# Side-chain changes in a minibinder against a Verrucomicrobiota VOC domain protein

The surface that the binder covers is made mostly of β-strands, bordered by loops, and mixes aromatic and aliphatic side chains with polar and charged ones. It belongs to the target, a VOC domain-containing protein from Verrucomicrobiota, whose sequence here may represent a single domain. All structures and binding outcomes described below are computed rather than measured.

Target sequence: MKPQFTSIPFFVYPVRDMARAKAFYGGVLGLEQGHQWEDKWAEYNVGETTLALSTVMDNAQLGAKAGAVALETDEFEETVAYLKGNGVKFALEPVDTGVCKFARFEDPDGNHLVLHKKHPSTPG

Starting binder, 86 residues: GPAEELARKLDEVLKDYSEKMKKVFDSLDGMYKLFKETAAEGTRVYEEAVKEHGESKELQDAFNNFATNLFIYFSVMMWHYFRNHN

Predicted complex (target, then binder):
């Protein structure tokens, strides 16, 4: 049975210079800025999706092309099994972070995707 | 082979990161410090493998996979931080 994906909660892109990136995403593209932490993390809202920018990665140290799209599913374990059954390679096997489950897989060209299922919110 | 052994050691570094991240998830500074410490440990493990076996594409690929996984894990936690803590 094919997976059912419900949203794209976020993209994350590494950037080398936050001020330059904000001039582009906030200035040139006109995206609405959301949360920010120092010069390390800035969020831009695109509908229900977060486009996140991060300076914490050094491309020479971490390799090229570290960006990824997250795909949200309500059926995490079934989706993992379906993807493996179709020959999809997982570059990071499922982990439970305490706030979500996620795994990393690749398309046929090596582009990164994150399978993601948010844990239910804790009432508070 | 050497690349598989390196990958296994790096998998353990990431597993340790995963467990420790749960304990620091309430602090941006704590999350970043743990990220930096983990990146440094992964680099040390990689450099030891290179010293023992010489540089190779296979060793570099194993390290790049770790580094990508670490960056993505940290990014997932950053996104969740702002949904859970404001």
């Amino acid at each position: 049975m094919k997976p059912q994906f419900t949203s794209i909660p976020f993209f994350v892109y590494p950037v080398r210079d936050m001020a330059r990136a904000k001039a582009f995403y906030g200035g040139v593209l006109g995206l609405e800025q959301g949360h920010q932490w120092e010069d390390k993390w800035a969020e831009y809202n695109v509908g229900e999706t977060t486009l996140a920018l991060s300076t914490v990665m050094d491309n020479a140290q971490l390799g090229a092309k570290a960006g990824a799209v997250a795909l949200e599913t309500d059926e995490f374990e079934e989706t993992v099994a379906y993807l493996k059954g179709n020959g999809v390679k997982f570059a990071l096997e499922p982990v439970d972070t305490g706030v979500c489950k996620f795994a990393r897989f690749e398309d046929p060209d090596g582009n990164h995707l994150v399978l993601h299922k948010k844990h239910p919110s804790t009432p508070g | 082979g050497p690349a598989e052994e390196l990958a296994r050691k790096l998998d353990e570094v990431l597993k340790d990161y995963s467990e420790k991240m749960k304990k620091v998830f309430d602090s941006l500074d704590g999350m970043y410090k743990l990220f930096k410490e983990t990146a440094a440990e992964g680099t040390r493990v990689y450099e030891e493998a290179v010293k023992e076996h010489g540089e190779s594409k296979e060793l570099q690929d194993a390290f790049n996979n770790f580094a990508t996984n670490l960056f993505i894990y940290f990014s997932v936690m950053m996104w969740h931080y702002f949904r859970n803590h404001n």

The binder lays its third helix across the strands, with its second helix alongside. Each variant is made from, and compared with, the best design so far, called the template.

## The third helix and its flanks

When Asn64Arg is introduced into the starting design, predicted binding improves. Asn64, in the binder's third helix, makes no consistent contact, whereas arginine lies against the target's Leu62 and Gly63. The longer side chain probably bridges a gap that asparagine cannot span. This variant becomes the template.

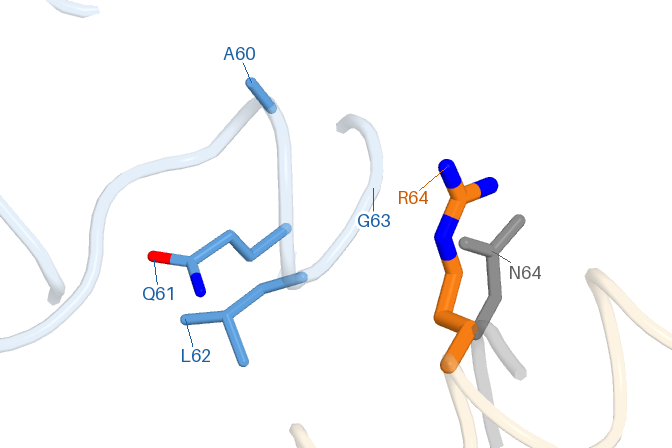
Asn64Arg beside the target's Gln61, Leu62 and Gly63, with the old side chain gray, the new one orange and target residues blue. Dashes in these pictures mark polar contacts in a single prediction; the description keeps to bonds found in a majority of the models.

With Leu28Ile/Ser75Arg/Met78His/Trp79Phe introduced, predicted affinity falls sharply. In the template, Leu28 and Met78 touch the target's Trp37, Ser75 sits against its Val12 and Trp41, and Trp79 covers its Pro9 and Phe10 while hydrogen bonding to Thr50. The variant has no reliable modelled placement, so its contacts are unknown. Arginine may be too bulky for the serine's space, and phenylalanine cannot donate the indole's hydrogen bond, but no single change can be blamed.

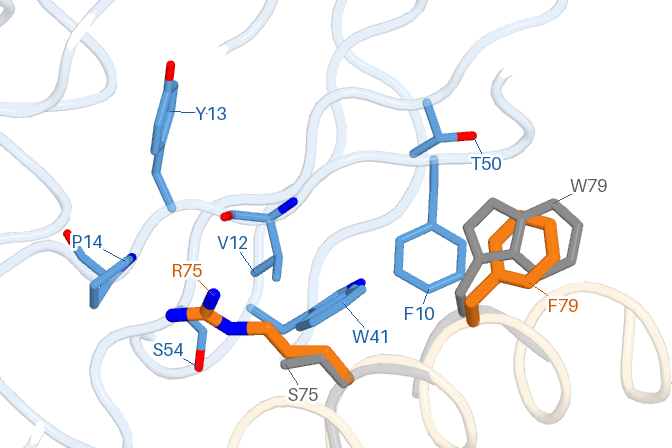
Ser75Arg and Trp79Phe, superimposed on the template's pose, near the target's Phe10, Val12, Trp41 and Thr50.

The net prediction for Leu28Ala/Ala67Leu/Thr68Ile/Phe74Tyr is improved binding. In the template, Ala67 and Thr68 only graze the target around Leu62. Leu67 now rests on the target's Met57, and Ile68 on its Arg104 and His112. Ala28 and Tyr74 keep their predecessors' partners, the target's Trp37 and Val56, and the binder's Arg64 gains a hydrogen bond to the backbone of Gly63. Fuller nonpolar packing plausibly helps, although the contributions are not separated here. All four changes are carried forward.

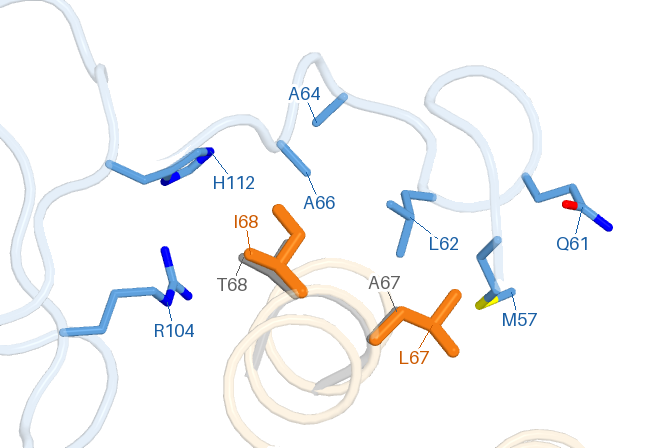
Ala67Leu and Thr68Ile, with the two designs superimposed, near the target's Met57, Leu62, Arg104 and His112.

## The central hydrophobic patch and the Val56 loop

When Phe71Asp/Met78Ala/Trp79His/His80Val is introduced, predicted binding is greatly weakened. The binder's Phe71 normally fills a patch formed by the target's Val12, Pro14, Ser54, Val56 and Leu62. Further along the helix, Met78 and Trp79 pack on the strands, and His80 hydrogen bonds to the target's His116. The variant cannot be positioned with confidence. Burying a carboxylate in a largely nonpolar patch while shrinking three other contact residues is a likely explanation.

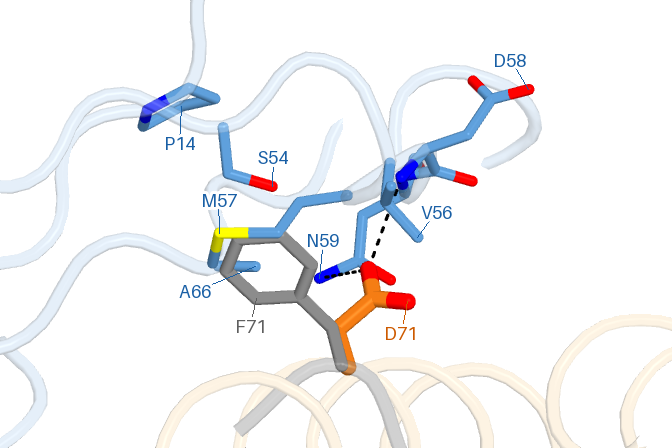
Phe71Asp near the target's Pro14, Ser54, Val56 and Met57.

With Tyr74Phe introduced, computed affinity falls. This reversal of an earlier change removes only a hydroxyl, and either ring contacts the target's Val56. The variant even gains contacts elsewhere, including a hydrogen bond from the binder's Lys22 to the backbone of the target's Asp96. The contacts do not explain the preference, but the template keeps tyrosine.

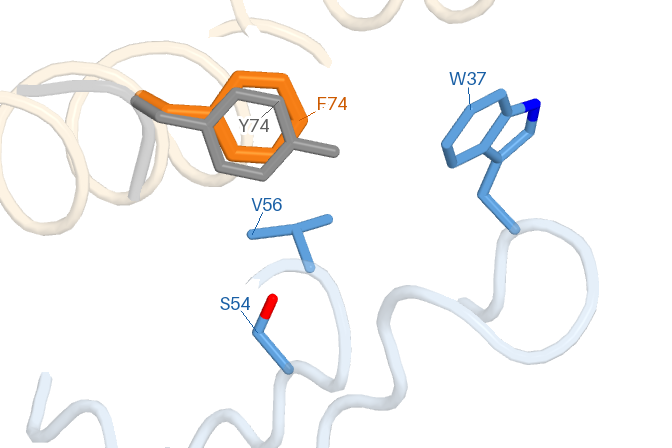
Tyr74Phe beside the target's Trp37, Ser54 and Val56.

The net prediction for Phe71Ala/Phe82Leu is much poorer binding. Ala71 touches only the target's Met57, leaving the phenylalanine's patch uncovered, and the binder's Arg64 loses its hold on Gly63. Near the end of the helix, Leu82 retains the target's His35 and Trp41 but not Trp37. The vacated patch looks like the larger cost, though the two changes are not separated.

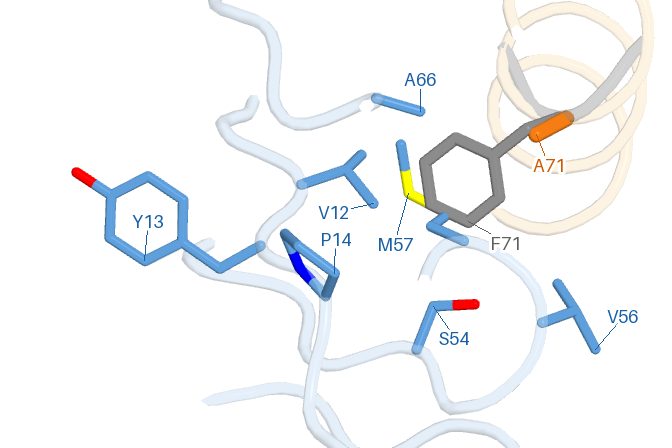
Phe71Ala near the target's Val12, Pro14, Ser54, Val56 and Met57.

When Phe71Ile/Tyr74Met is introduced, modelled binding again weakens greatly. Ile71, like alanine, reaches only the target's Met57, and Met74 has no persistent contact to replace the tyrosine's with Val56. The binder's Arg64 again leaves Gly63. Both new residues are hydrophobic, which suggests that this region needs the shape and reach of a ring as well as nonpolar character.

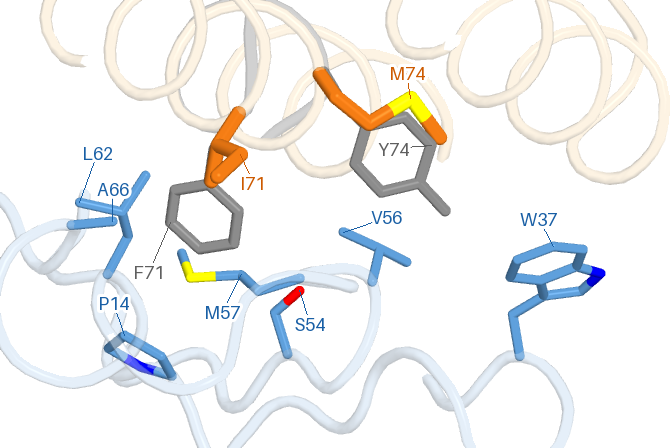
Phe71Ile and Tyr74Met near the target's Pro14, Trp37, Val56 and Met57.

With Arg64Lys introduced, predicted affinity holds steady. Lysine lies along the target's Gly63 and Ala64 as arginine does, but lacks the hydrogen bond to the Gly63 backbone. That bond therefore seems dispensable, and a long, positively charged side chain appears sufficient. Arginine stays in the template.

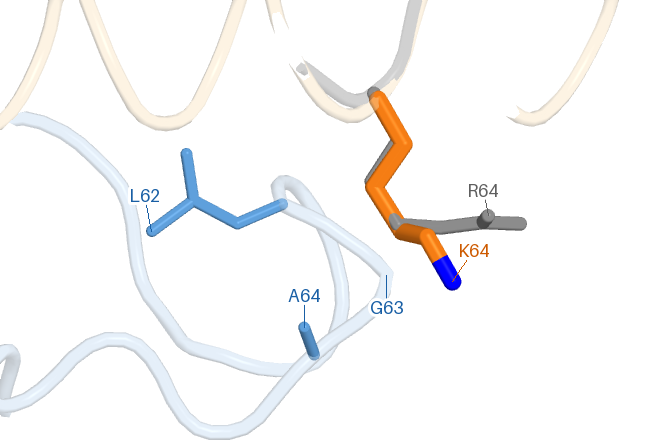
Arg64Lys beside the target's Leu62, Gly63 and Ala64.

The net prediction for Phe35Met is poorer binding. From the binder's second helix, Phe35 covers the target's Val56 and Met57, whereas methionine keeps only Val56. The binder's Leu67 also loses Met57, while Leu70 and Phe71 pick it up. A broad, rigid ring may support this loop better than a flexible chain does.

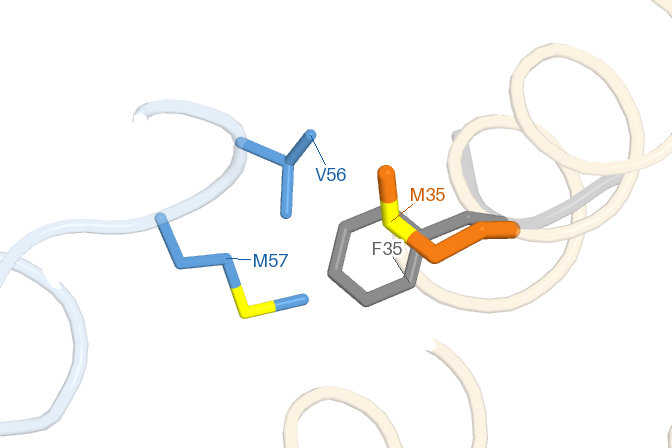
Phe35Met beside the target's Val56 and Met57.

When Phe71Thr/Arg83Tyr is introduced, predicted binding is greatly weakened. Thr71 repeats the pattern of alanine and isoleucine, exchanging the central patch for the target's Met57 while the binder's Arg64 disengages from Gly63. At the end of the third helix, Arg83 forms a salt bridge with the target's Glu43 and a hydrogen bond with Thr50, and tyrosine gives up both to lean on Lys118. Either loss could contribute.

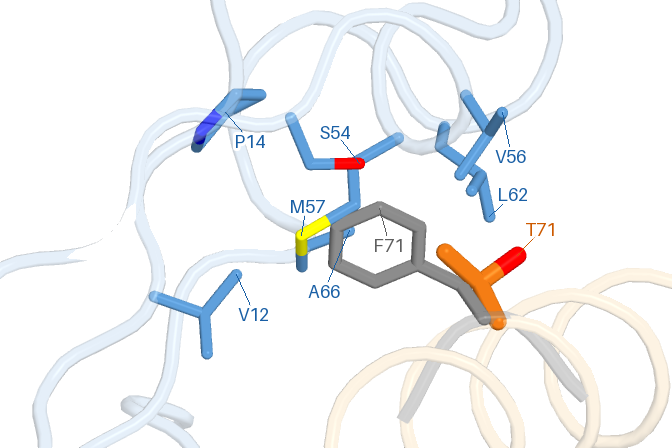
Phe71Thr near the target's Val12, Pro14, Val56, Met57 and Leu62.

## The edge around target Trp37

With Asp29Thr/Ala62Val introduced, predicted affinity rises. In the binder's second helix, Asp29 sits near the like-charged Glu38 of the target, whereas the neutral threonine just brushes Trp37. Binder position 62 makes no lasting contact as either alanine or valine. The binder's Lys36 also gains a hydrogen bond to the backbone of the target's Val56. Relief of charge repulsion is a reasonable inference, although an indirect effect of valine cannot be excluded. Both changes enter the template.

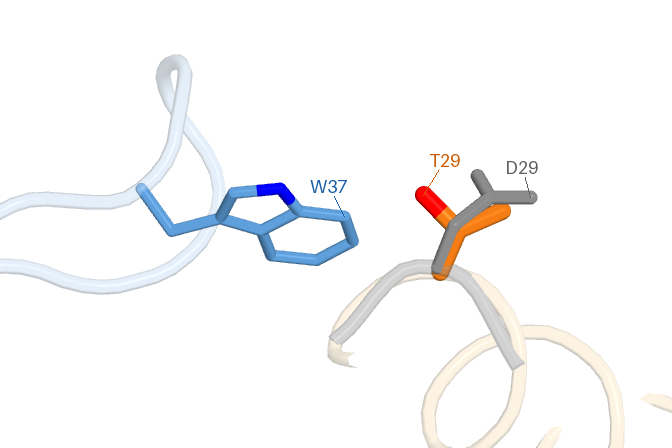
Asp29Thr beside the target's Trp37.

The net prediction for Phe82Thr is poorer binding. Phe82 lies among the target's His35, Trp37 and Trp41. Threonine stays against His35 and adds hydrogen bonds to it and to Glu43, but loses both tryptophans. The new polar contacts apparently fail to repay the lost aromatic packing, perhaps because these groups could bond to water just as well.

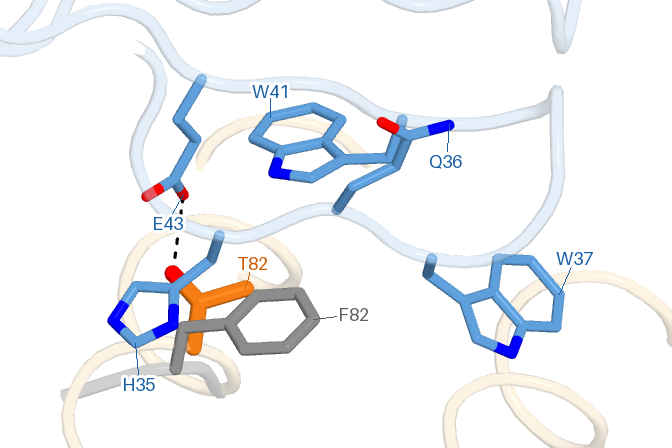
Phe82Thr near the target's His35, Trp37, Trp41 and Glu43.

When Ala28Glu is introduced, predicted binding is essentially unchanged. Glutamate touches the target's Trp37, as alanine and leucine do at this position. Elsewhere, the binder's Phe82 loses Trp37 and its Arg83 loses the hydrogen bond to Thr50, without evident cost. Position 28 seems tolerant, possibly because a charged tip can remain in solvent. Alanine is retained.

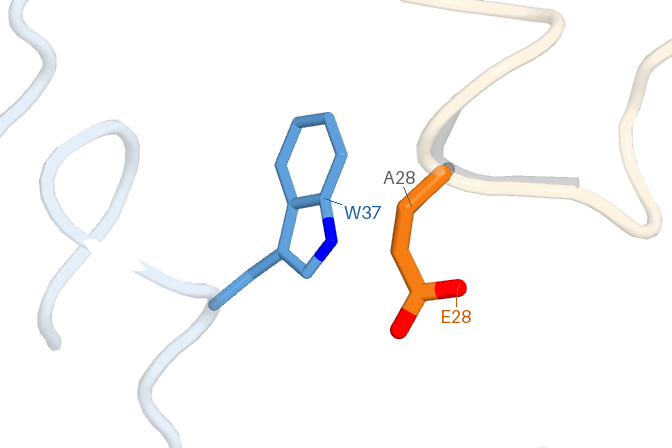
Ala28Glu beside the target's Trp37.

## The aromatic residues of the third helix

With Phe71Tyr/Tyr73Leu introduced, computed affinity falls steeply. Tyr71 preserves most of the phenylalanine's contacts, losing only the target's Ser54. Tyr73 spans the target's Val95, Thr97 and Phe102, whereas leucine reaches Phe102 alone. The binder's Lys36 also loses its hydrogen bond to Val56. The cost may come from a hydroxyl in the nonpolar patch, from reduced coverage at position 73, or from both.

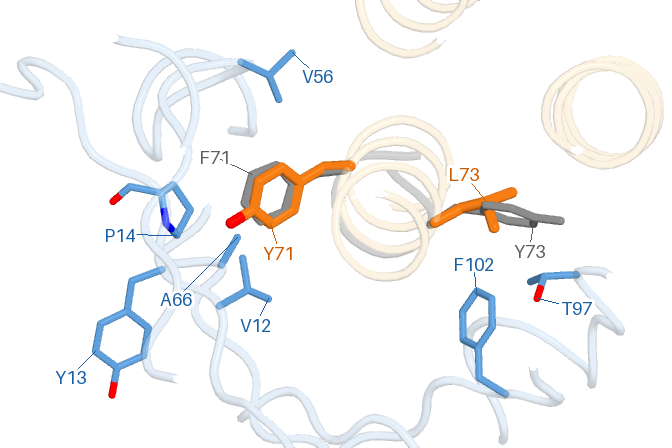
Phe71Tyr and Tyr73Leu near the target's Val12, Pro14, Val56, Thr97 and Phe102.

The net prediction for Tyr74Phe, now made in the template carrying Thr29 and Val62, is much poorer binding. The ring still meets the target's Val56, but the hydrogen bond from the binder's Lys36 to that residue disappears. This may deepen the penalty, yet it cannot be the whole reason, since phenylalanine is also disfavored in the earlier template that lacks the bond.

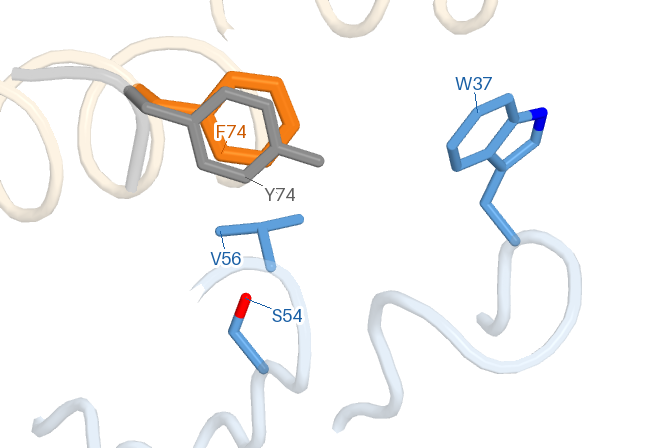
Tyr74Phe near the target's Trp37, Ser54 and Val56.

When Asn65Tyr/Tyr74Glu/Trp79His/Phe82Leu is introduced, predicted binding is greatly weakened. In the template, Asn65 hydrogen bonds to the target's Arg104 and the backbone of Ala91, while the rings at binder positions 74, 79 and 82 cover the target's Val56, Phe10 and Trp41, respectively. No dependable model of the complex emerges. Replacing a compact hydrogen-bonding residue and three large aromatics together probably disrupts too much of the interface.

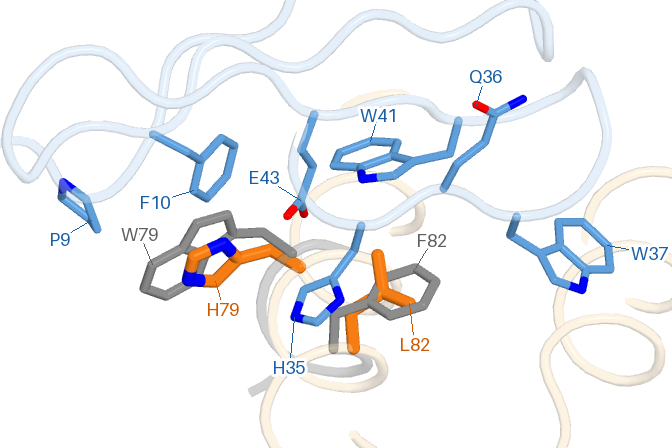
Trp79His and Phe82Leu near the target's Pro9, Phe10, His35, Trp37 and Trp41.

## The interface as a whole

The best design carries Leu28Ala/Asp29Thr/Ala62Val/Asn64Arg/Ala67Leu/Thr68Ile/Phe74Tyr. It is predicted to bind far better than the starting design, and its interface is modelled with confidence.

Final binder: GPAEELARKLDEVLKDYSEKMKKVFDSATGMYKLFKETAAEGTRVYEEAVKEHGESKELQDVFRNFLINLFIYYSVMMWHYFRNHN

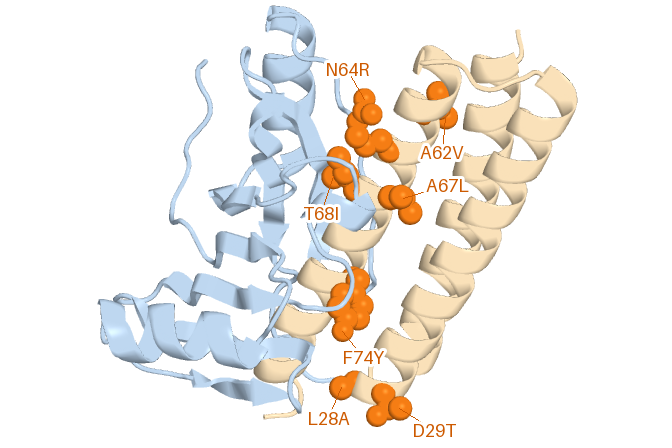
The final complex, with the target pale blue, the binder pale orange and side chains that differ from the start shown as orange spheres.

The predictions favor a binder that covers this surface with aromatic side chains. Single changes support phenylalanine at binder position 35 over the target's Val56 and Met57, tyrosine at 74 beside Val56, and phenylalanine at 82 among His35, Trp37 and Trp41. Phe71 in the central patch also appears essential, as every variant replacing it fares far worse, though always with other changes. Evidence for keeping the binder's Tyr73, Met78 and Trp79, a small residue at 75, and the polar contacts of Asn65, His80 and Arg83 likewise comes only from combined changes.

Around this core, the predictions favor arginine or lysine at binder position 64 and, less certainly, larger aliphatic residues at 67 and 68 and a neutral residue at 29, while position 28 accepts alanine or glutamate. They argue against shrinking the aromatic residues, trading their packing for hydrogen bonds or removing the Tyr74 hydroxyl, and more tentatively against placing charge in the hydrophobic center or an acid at position 29, next to the target's Glu38.